# Mutating a minibinder against a VapC9 PIN-like protein

The target was the VapC9 PIN-like domain-containing protein of a Thermoplasmatota archaeon: MASHRIWGNSNIIPVFLDTNAIFTIFEYSLNLESELTRLLGSFNIKIPVAVSQEIEIIRKRGKGKQKKLAKPALQFIKRYPIWDHPDYKNADDALLHEAGKVNAVVFTNDIDLRNRLKEKRIPRIFLRGKHQLVLEK

The starting design, and first lead, was a 63-residue minibinder: QPPLTDDQLYMIYILYDFIRDQKKAGNKEEYAFFLDKLKKFLKSDNERIRRIAKGVLELLEAD

The two are predicted to dock like this:
């Protein structure tokens, strides 16, 4: 009943993945779609173009763990459609504006982005511990 | 037994390809890093995922 009002009459919930969320999927070998089914029921994952561009930059010029994960992450996100949008200053701004525009849920583990999403009342998903996704509305 | 999720199978085969490439290139740090991620699937709640991960690891050792 409350979920219906947040996401209108549709039972299919758009989910945007942030860059750090995609890396987390590989870091902890998450059961992503099973966890999203548990939290949301019906959903479709979209990759904002700004996020795919950010991963490409990390692949080319990054270092450490994120650079190692960037190539497999780019391959993994080919499974999901790209969400096209206008240019923004950065991927975080794209996620905030686009999710608010289409009532999407944002999967991110970045505390700052989570707080910005909360302030704008945009639902967010994050990893608790190493295995469990949590939904905050 | 829960159904096999396509995303976990896709991750296993992505990891297999990258581990194999790092082994052939002699990139020991990268090989170990990705192998650790693949081995996490040995503890999957899904029996078929556990079997596939074990089979993929055996293929990597045979190379």
């Amino acid at each position: 009943m409350a979920s219906h009002r947040i996401w209108g009459n549709s039972n299919i919930i758009p989910v945007f993945l942030d860059t750090n969320a995609i890396f987390t999927i590989f870091e902890y070998s998450l059961n992503l779609e099973s966890e999203l089914t548990r939290l949301l029921g019906s959903f479709n994952i979209k990759i904002p173009v700004a996020v795919s561009q950010e991963i490409e930059i990390i692949r080319k010029r990054g270092k450490g763990k994120q650079k190692k994960l960037a190539k497999p992450a780019l391959q993994f996100i080919k499974r999901y459609p790209i969400w096209d949008h206008p240019d923004y200053k950065n991927a975080d701004d794209a996620l905030l504006h686009e999710a608010g525009k289409v009532n999407a849920v944002v999967f991110t583990n970045d505390i700052d982005l989570r707080n910005r999403l909360k302030e704008k009342r945009i639902p967010r998903i994050f990893l608790r511990g190493k295995h469990q996704l949590v939904l905050e509305k | 037994q829960p159904p096999l999720t396509d995303d976990q199978l896709y991750m296993i085969y992505i990891l297999y390809d990258f581990i194999r490439d790092q082994k052939k290139a002699g990139n020991k740090e990268e090989y170990a890093f990705f192998l650790d991620k693949l081995k996490k699937f040995l503890k999957s709640d899904n029996e078929r995922i556990r079997r596939i991960a074990k089979g993929v690891l055996e293929l990597l050792e045979a190379d």

The site was largely helical. Target Phe26, Pro72 and Phe76 formed a nonpolar patch, bordered by Lys65, Lys68, Lys71 and Arg79 and by a stretch running from Glu27 through a loop to Glu33. The binder met this surface with its first two helices. All structures and outcomes here were computed, so every effect on binding is a prediction and not a measurement.

## Round 1: tyrosine 10 to threonine, phenylalanine 33 to aspartate

Binder Tyr10 lay against target Phe76 and Arg79 and hydrogen-bonded to the Gln75 backbone, while binder Phe33 covered target Lys65, Lys68 and Leu69. Predicted affinity decreased with the two mutations. Thr10 reached only target Arg79, with a hydrogen bond, and Asp33 made no lasting contact. Lost aromatic surface probably outweighed any attraction between aspartate and the lysines.

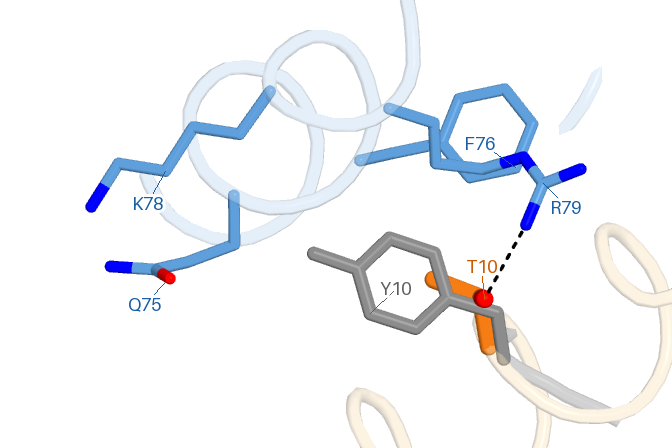
Tyrosine 10 to threonine, with the old side chain gray, the new one orange, and target Gln75, Phe76, Lys78 and Arg79 blue. In every panel, a dashed line is a polar contact in that particular model; a bond that most other predictions lack is treated as absent in the text.

## Round 2: glutamate 30 to phenylalanine

Glu30, in the binder's second helix, rested against target Lys68. Computed binding went down. The new ring touched the same lysine, suggesting that a negative charge suited this spot better than nonpolar bulk.

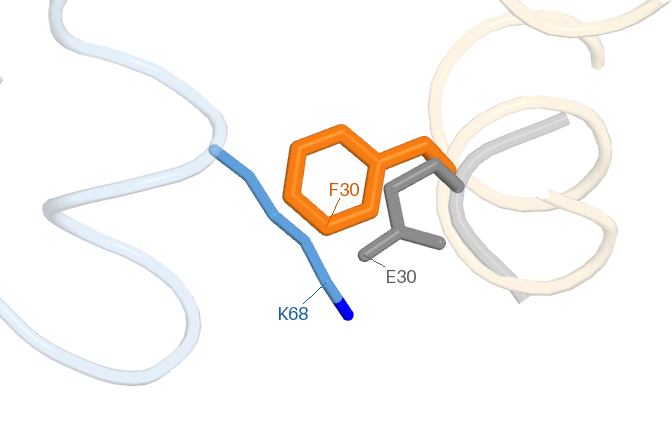
Glutamate 30 to phenylalanine beside target Lys68.

## Round 3: aspartate 6 to tyrosine, aspartate 7 to arginine, phenylalanine 41 to tyrosine

Binder Asp6 grazed target Arg79, and binder Phe41 met target Ser29. Binder Asp7 hydrogen-bonded to the backbone of target Glu33, close to its like charge. The variant was expected to be a much weaker binder. It could not be placed reliably on the target, leaving the cause unresolved.

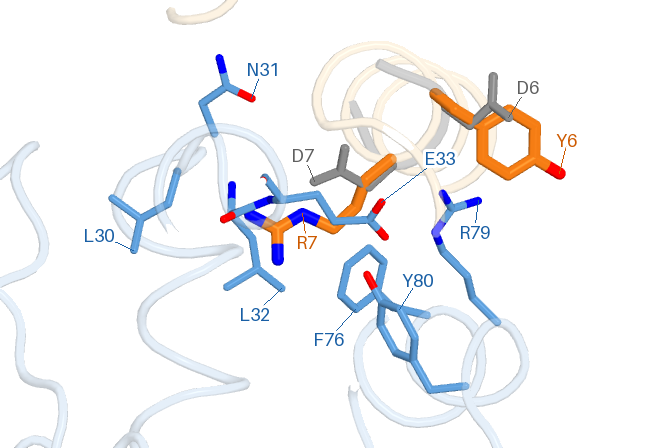
Aspartate 7 to arginine and aspartate 6 to tyrosine, overlaid on the earlier pose near target Glu33 and Arg79.

## Round 4: glutamate 29 to serine

Binder Glu29 formed a salt bridge from the second helix to target Lys68. Replacing it lowered predicted affinity. The short, neutral serine scarcely reached the lysine, so the missing charge pair was the likely cost.

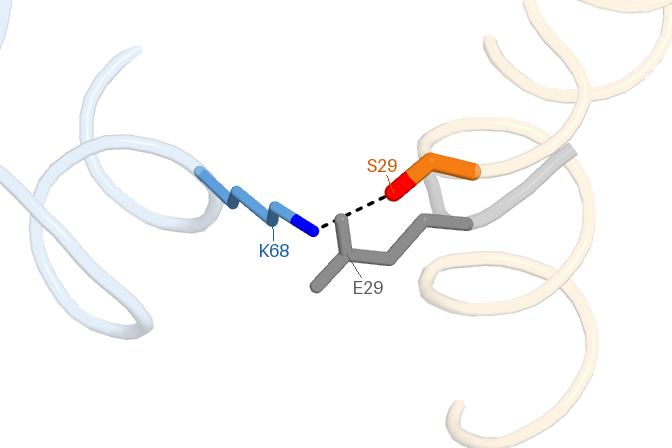
Glutamate 29 to serine beside target Lys68.

## Round 5: glutamine 8 to tyrosine, lysine 37 to tyrosine

Binder Gln8 touched target Asn31, and binder Lys37 made a salt bridge with target Glu27. Computed binding fell sharply, and no dependable complex emerged. The rings may have crowded the target loop, but neither was tested alone.

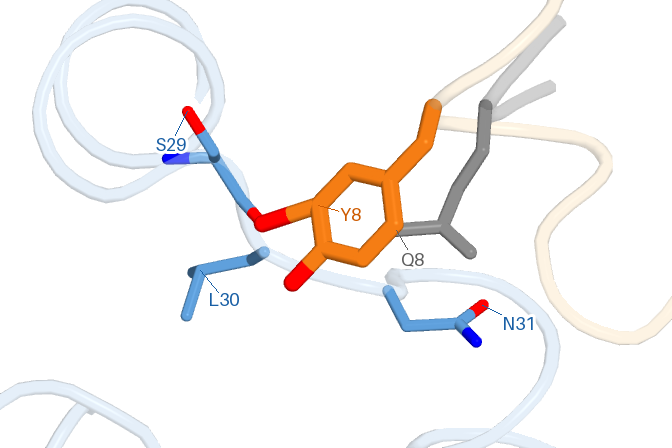
Glutamine 8 to tyrosine near target Ser29, Leu30 and Asn31.

## Round 6: methionine 11 to valine

Met11, in the binder's first helix, contacted target Ile25, Phe26, Ser29 and Phe76. Predicted affinity increased, and the variant became the current lead. Val11 kept only the phenylalanine contacts, while binder Gln8 gained a hydrogen bond to target Asn31. A compact, less flexible hydrophobic group may have fitted the patch better.

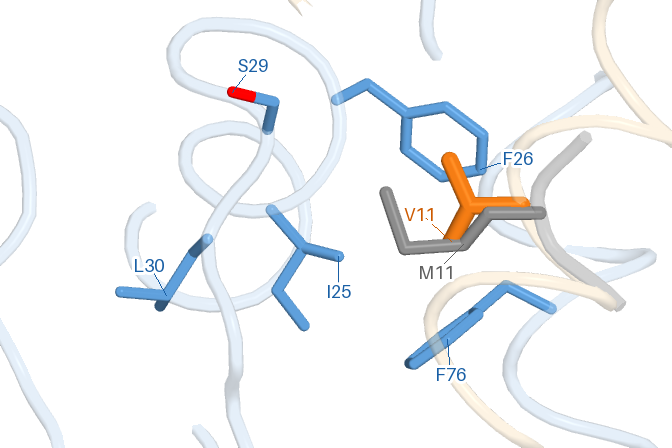
Methionine 11 to valine among target Ile25, Phe26, Ser29 and Phe76.

## Round 7: aspartate 6 to glutamine, tyrosine 10 to glutamine, phenylalanine 33 to aspartate, lysine 37 to tyrosine

Binder Asp6 and Tyr10 lay by target Arg79, binder Phe33 by target Leu69, and binder Lys37 by target Glu27. A large decrease in predicted affinity followed. No trustworthy arrangement was found, although removing the same aromatic rings as in round 1 plausibly contributed.

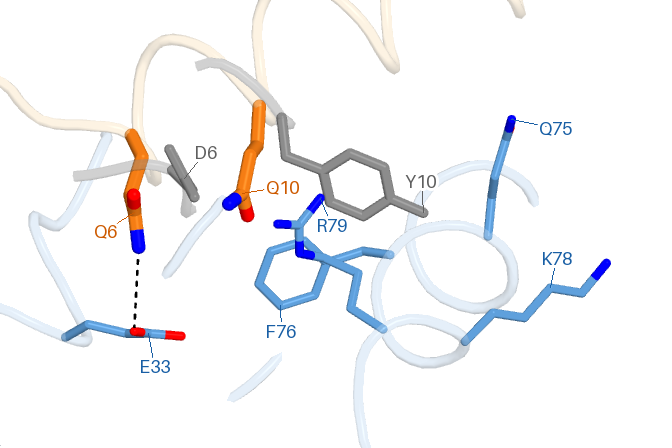
Tyrosine 10 to glutamine and aspartate 6 to glutamine near target Gln75, Phe76 and Arg79.

## Round 8: proline 2 to aspartate, phenylalanine 34 to tyrosine, lysine 37 to leucine

Binder Pro2 brushed target Asn31, binder Phe34 sat on target Lys68 and Pro72, and binder Lys37 still paired with target Glu27. Computed binding went up, and all three mutations were kept.

Tyr34 preserved the ring's contacts and added a hydrogen bond to the target Lys68 backbone. Leu37 traded the salt bridge for nonpolar contact with target Phe26, while Asp2 had no stable partner. Either new interaction could have supplied the gain.

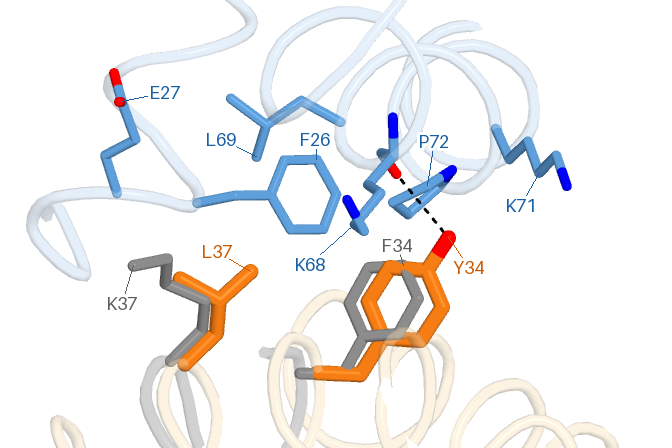
Phenylalanine 34 to tyrosine and lysine 37 to leucine with target Phe26, Glu27, Lys68 and Pro72.

## Round 9: leucine 4 to phenylalanine, leucine 15 to histidine, glutamate 30 to alanine, phenylalanine 33 to glycine

Binder Leu4 skimmed target Asn31 and Ser34, binder Leu15 met target Phe26, and binder Glu30 and Phe33 shared target Lys68. Predicted affinity dropped steeply, and the binder's position became uncertain. Lost nonpolar contact and a helix loosened by glycine were both possible causes.

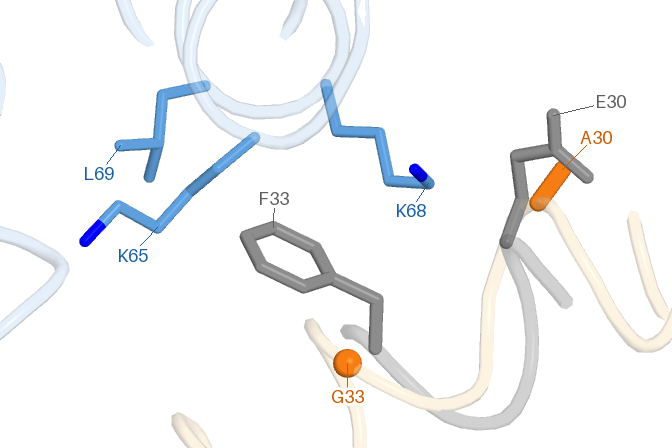
Phenylalanine 33 to glycine and glutamate 30 to alanine, overlaid on the earlier pose by target Lys65, Lys68 and Leu69.

## Round 10: threonine 5 to alanine, aspartate 6 to alanine, aspartate 7 to glutamine, isoleucine 49 to valine

Binder Thr5 and Ile49 had no persistent target contacts, and Asp6 only grazed target Arg79. Binder Asp7, now hydrogen-bonded to the target Leu32 backbone, remained near acidic Glu33. This combination was expected to be a stronger binder and became the current lead.

Gln7 hydrogen-bonded to the backbones of target Leu30, Leu32 and Glu33 and touched Phe76. Its neutral amide, both a donor and an acceptor, probably relieved repulsion while gripping the loop, although its contribution was not isolated.

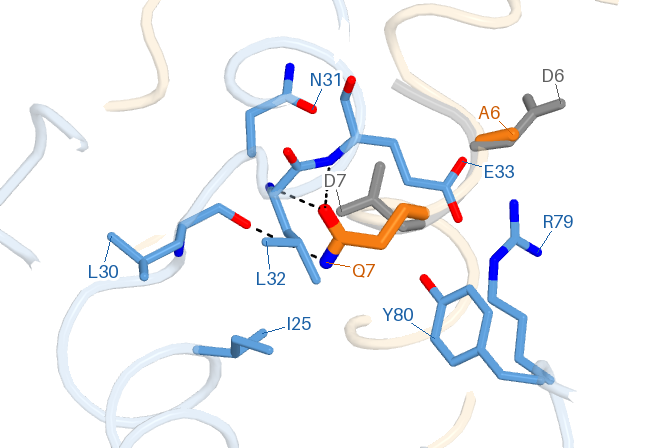
Aspartate 7 to glutamine and aspartate 6 to alanine near target Leu30, Leu32, Glu33 and Arg79.

## Round 11: proline 3 to aspartate, leucine 37 to asparagine

Binder Pro3 lightly touched target Glu33, and binder Leu37 leaned on target Phe26. The pair of mutations reduced computed binding. Asp3 held no contact, and Asn37 only skimmed the surface. A polar amide was presumably a poorer partner for the target's ring.

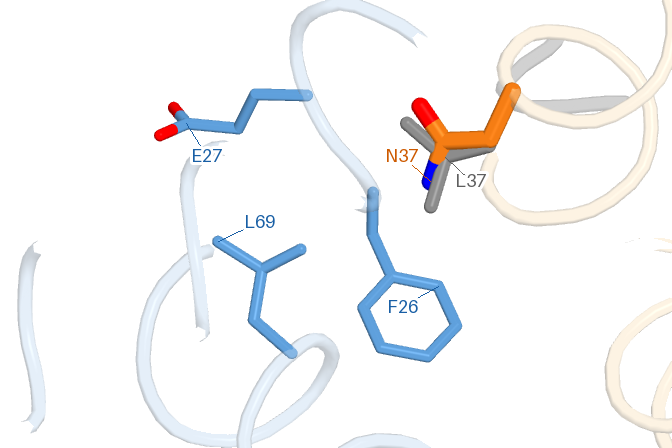
Leucine 37 to asparagine near target Phe26, Glu27 and Leu69.

## Round 12: valine 11 to glutamine, glutamate 30 to aspartate, lysine 40 to arginine, phenylalanine 41 to glutamine

Binder Val11 faced target Phe26 and Phe76, while binder Glu30, Lys40 and Phe41 met target Lys68, Glu27 and Ser29, respectively. Predicted affinity decreased.

Yet Gln11 and Arg40 hydrogen-bonded to the target backbone at Ile25 and Glu27, respectively, and Asp30 formed salt bridges with target Lys68 and Lys71. These gains may not have repaid the cost of stripping water from a glutamine in the nonpolar patch.

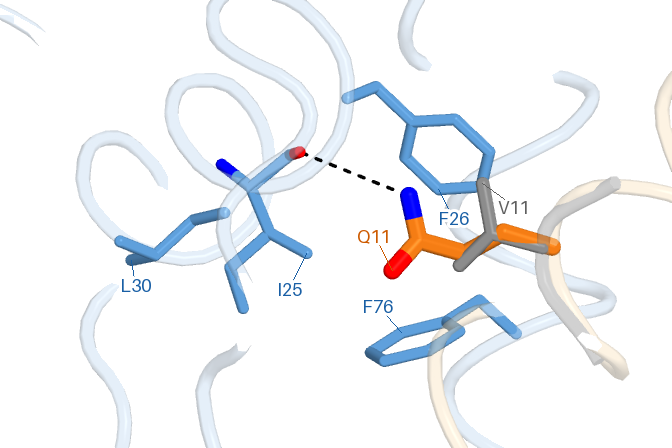
Valine 11 to glutamine among target Ile25, Phe26 and Phe76.

## Round 13: leucine 4 to tyrosine, phenylalanine 33 to arginine, tyrosine 34 to phenylalanine, leucine 37 to valine

Binder Leu4 contacted target Asn31 and Ser34, binder Phe33 and Tyr34 engaged target Lys68, and binder Leu37 met target Phe26. Computed binding went far down, with no reliable structure to explain why. Arginine placed among the target's lysines was one suspect.

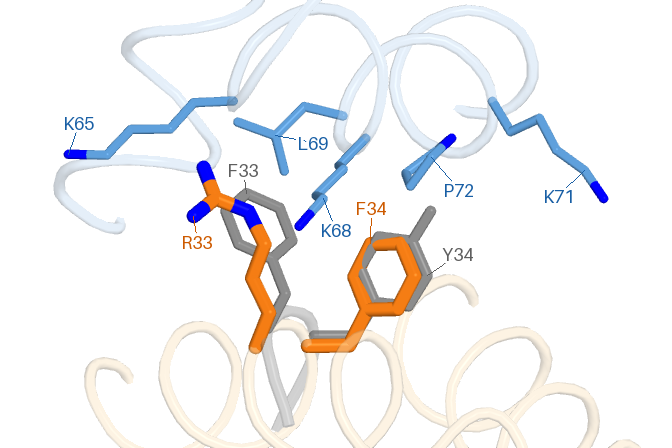
Tyrosine 34 to phenylalanine and phenylalanine 33 to arginine near target Lys65, Lys68 and Pro72.

## Round 14: alanine 6 to lysine, leucine 37 to valine, phenylalanine 41 to leucine

Binder Ala6 just reached target Arg79, while binder Leu37 and Phe41 rested on target Phe26 and Ser29, respectively. The result was expected to be a much weaker binder. Val37 and Leu41 kept those partners and Lys6 brushed target Glu33, but binder Gln8 and Lys40 lost contact with target Leu30 and Glu27. These modest shifts did not explain so large a loss.

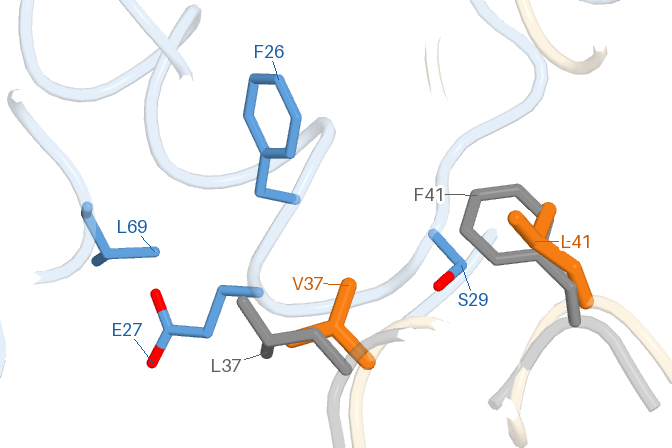
Leucine 37 to valine and phenylalanine 41 to leucine near target Phe26, Glu27 and Ser29.

## Round 15: leucine 4 to glycine, tyrosine 13 to serine

Binder Leu4 touched target Ser34 and made a backbone hydrogen bond with Asn31, whereas binder Tyr13 had no regular target partner. Predicted affinity rose, and both mutations entered the current lead.

Gly4 made only glancing contacts and Ser13 none that lasted. However, binder Asp2 now hydrogen-bonded to target Asn31, and binder Pro3 settled on target Ser34 and Thr37. Glycine's flexibility may have let the binder's N-terminal loop approach the target.

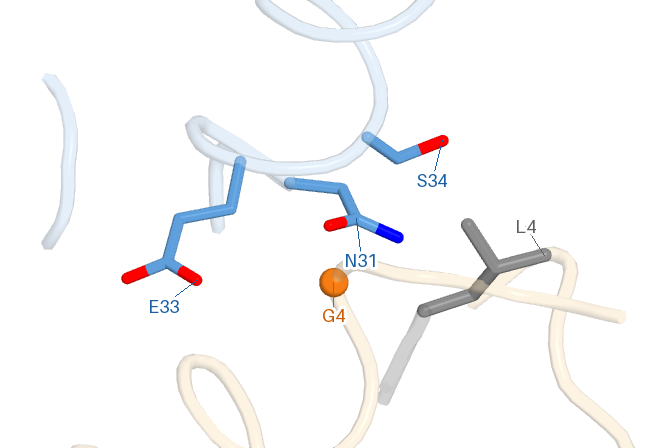
Leucine 4 to glycine near target Asn31, Glu33 and Ser34.

## Round 16: glutamate 30 to aspartate

Binder Glu30 still lay against target Lys68. Computed binding was essentially unchanged, and the current lead retained glutamate. Asp30 kept the contact, without the salt bridges seen in round 12. Together with round 2, this suggested that charge mattered more here than length.

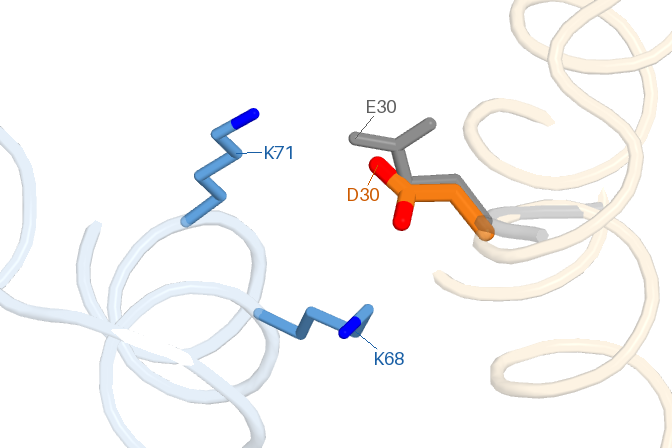
Glutamate 30 to aspartate beside target Lys68 and Lys71.

## Round 17: proline 3 to aspartate, valine 11 to tyrosine, glutamate 29 to leucine, lysine 40 to glutamate

Binder Pro3 sat on target Ser34 and Thr37, and binder Val11 on the nonpolar patch. Binder Glu29 paired with target Lys68, and binder Lys40 touched target Glu27. Predicted affinity decreased greatly.

Asp3 and Leu29 disengaged, and Glu40 left the like-charged target Glu27, making a backbone hydrogen bond with target Ser29. Tyr11 additionally reached target Ile25, but its bulk may have displaced binder Gln7, which lost its hydrogen bond to target Leu32 and its contact with Phe76.

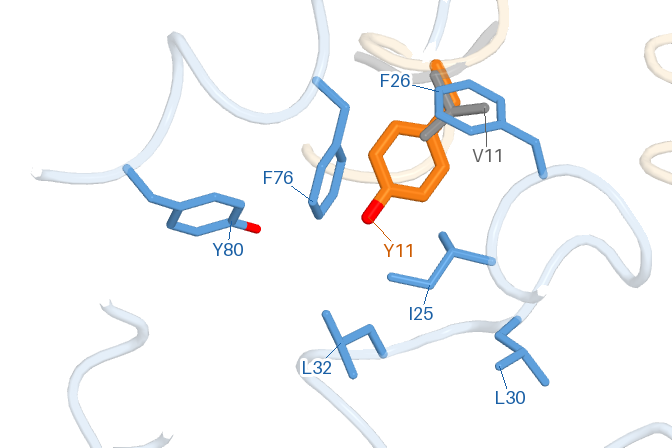
Valine 11 to tyrosine among target Ile25, Phe26, Leu32 and Phe76.

## What the target wants from a binder

The best design came from round 15 and was expected to be a far stronger binder than the start. It combined the mutations of rounds 6, 8, 10 and 15: QDPGAAQQLYVISILYDFIRDQKKAGNKEEYAFYLDLLKKFLKSDNERVRRIAKGVLELLEAD

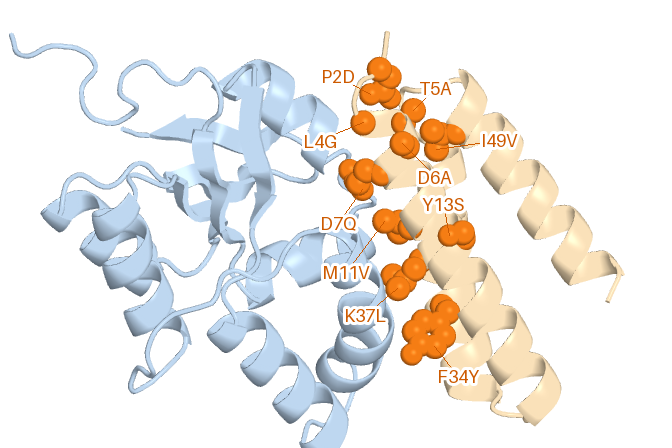
The final complex, with the target pale blue, the binder pale orange and side chains that differ from the start as orange spheres.

The predictions favored nonpolar cover over target Phe26, Pro72 and Phe76, supplied by binder Tyr10, Val11, Ile14, Leu15, Phe18 and Leu37. Compact valine at position 11 was the only improvement isolated by a single mutation, and positions 14 and 18 were never varied.

Around target Lys68, they favored acids at binder positions 29 and 30, phenylalanine at 33 and a hydrogen-bonding tyrosine at 34. Along the target loop, they favored neutral amides at binder positions 7 and 8, with Lys40 and Phe41 retained nearby and glycine at 4 following the contacts made by Asp2 and Pro3.

The predictions disfavored removing the acid at binder position 29 or 30. With less certainty, because these mutations came in groups, they also disfavored losing the rings at 10 and 33, placing a polar or bulky residue at 11, and exchanging leucine at 37 for asparagine or valine. Extra polar bonds did not guarantee better computed binding when nonpolar side chains were given up in the same design.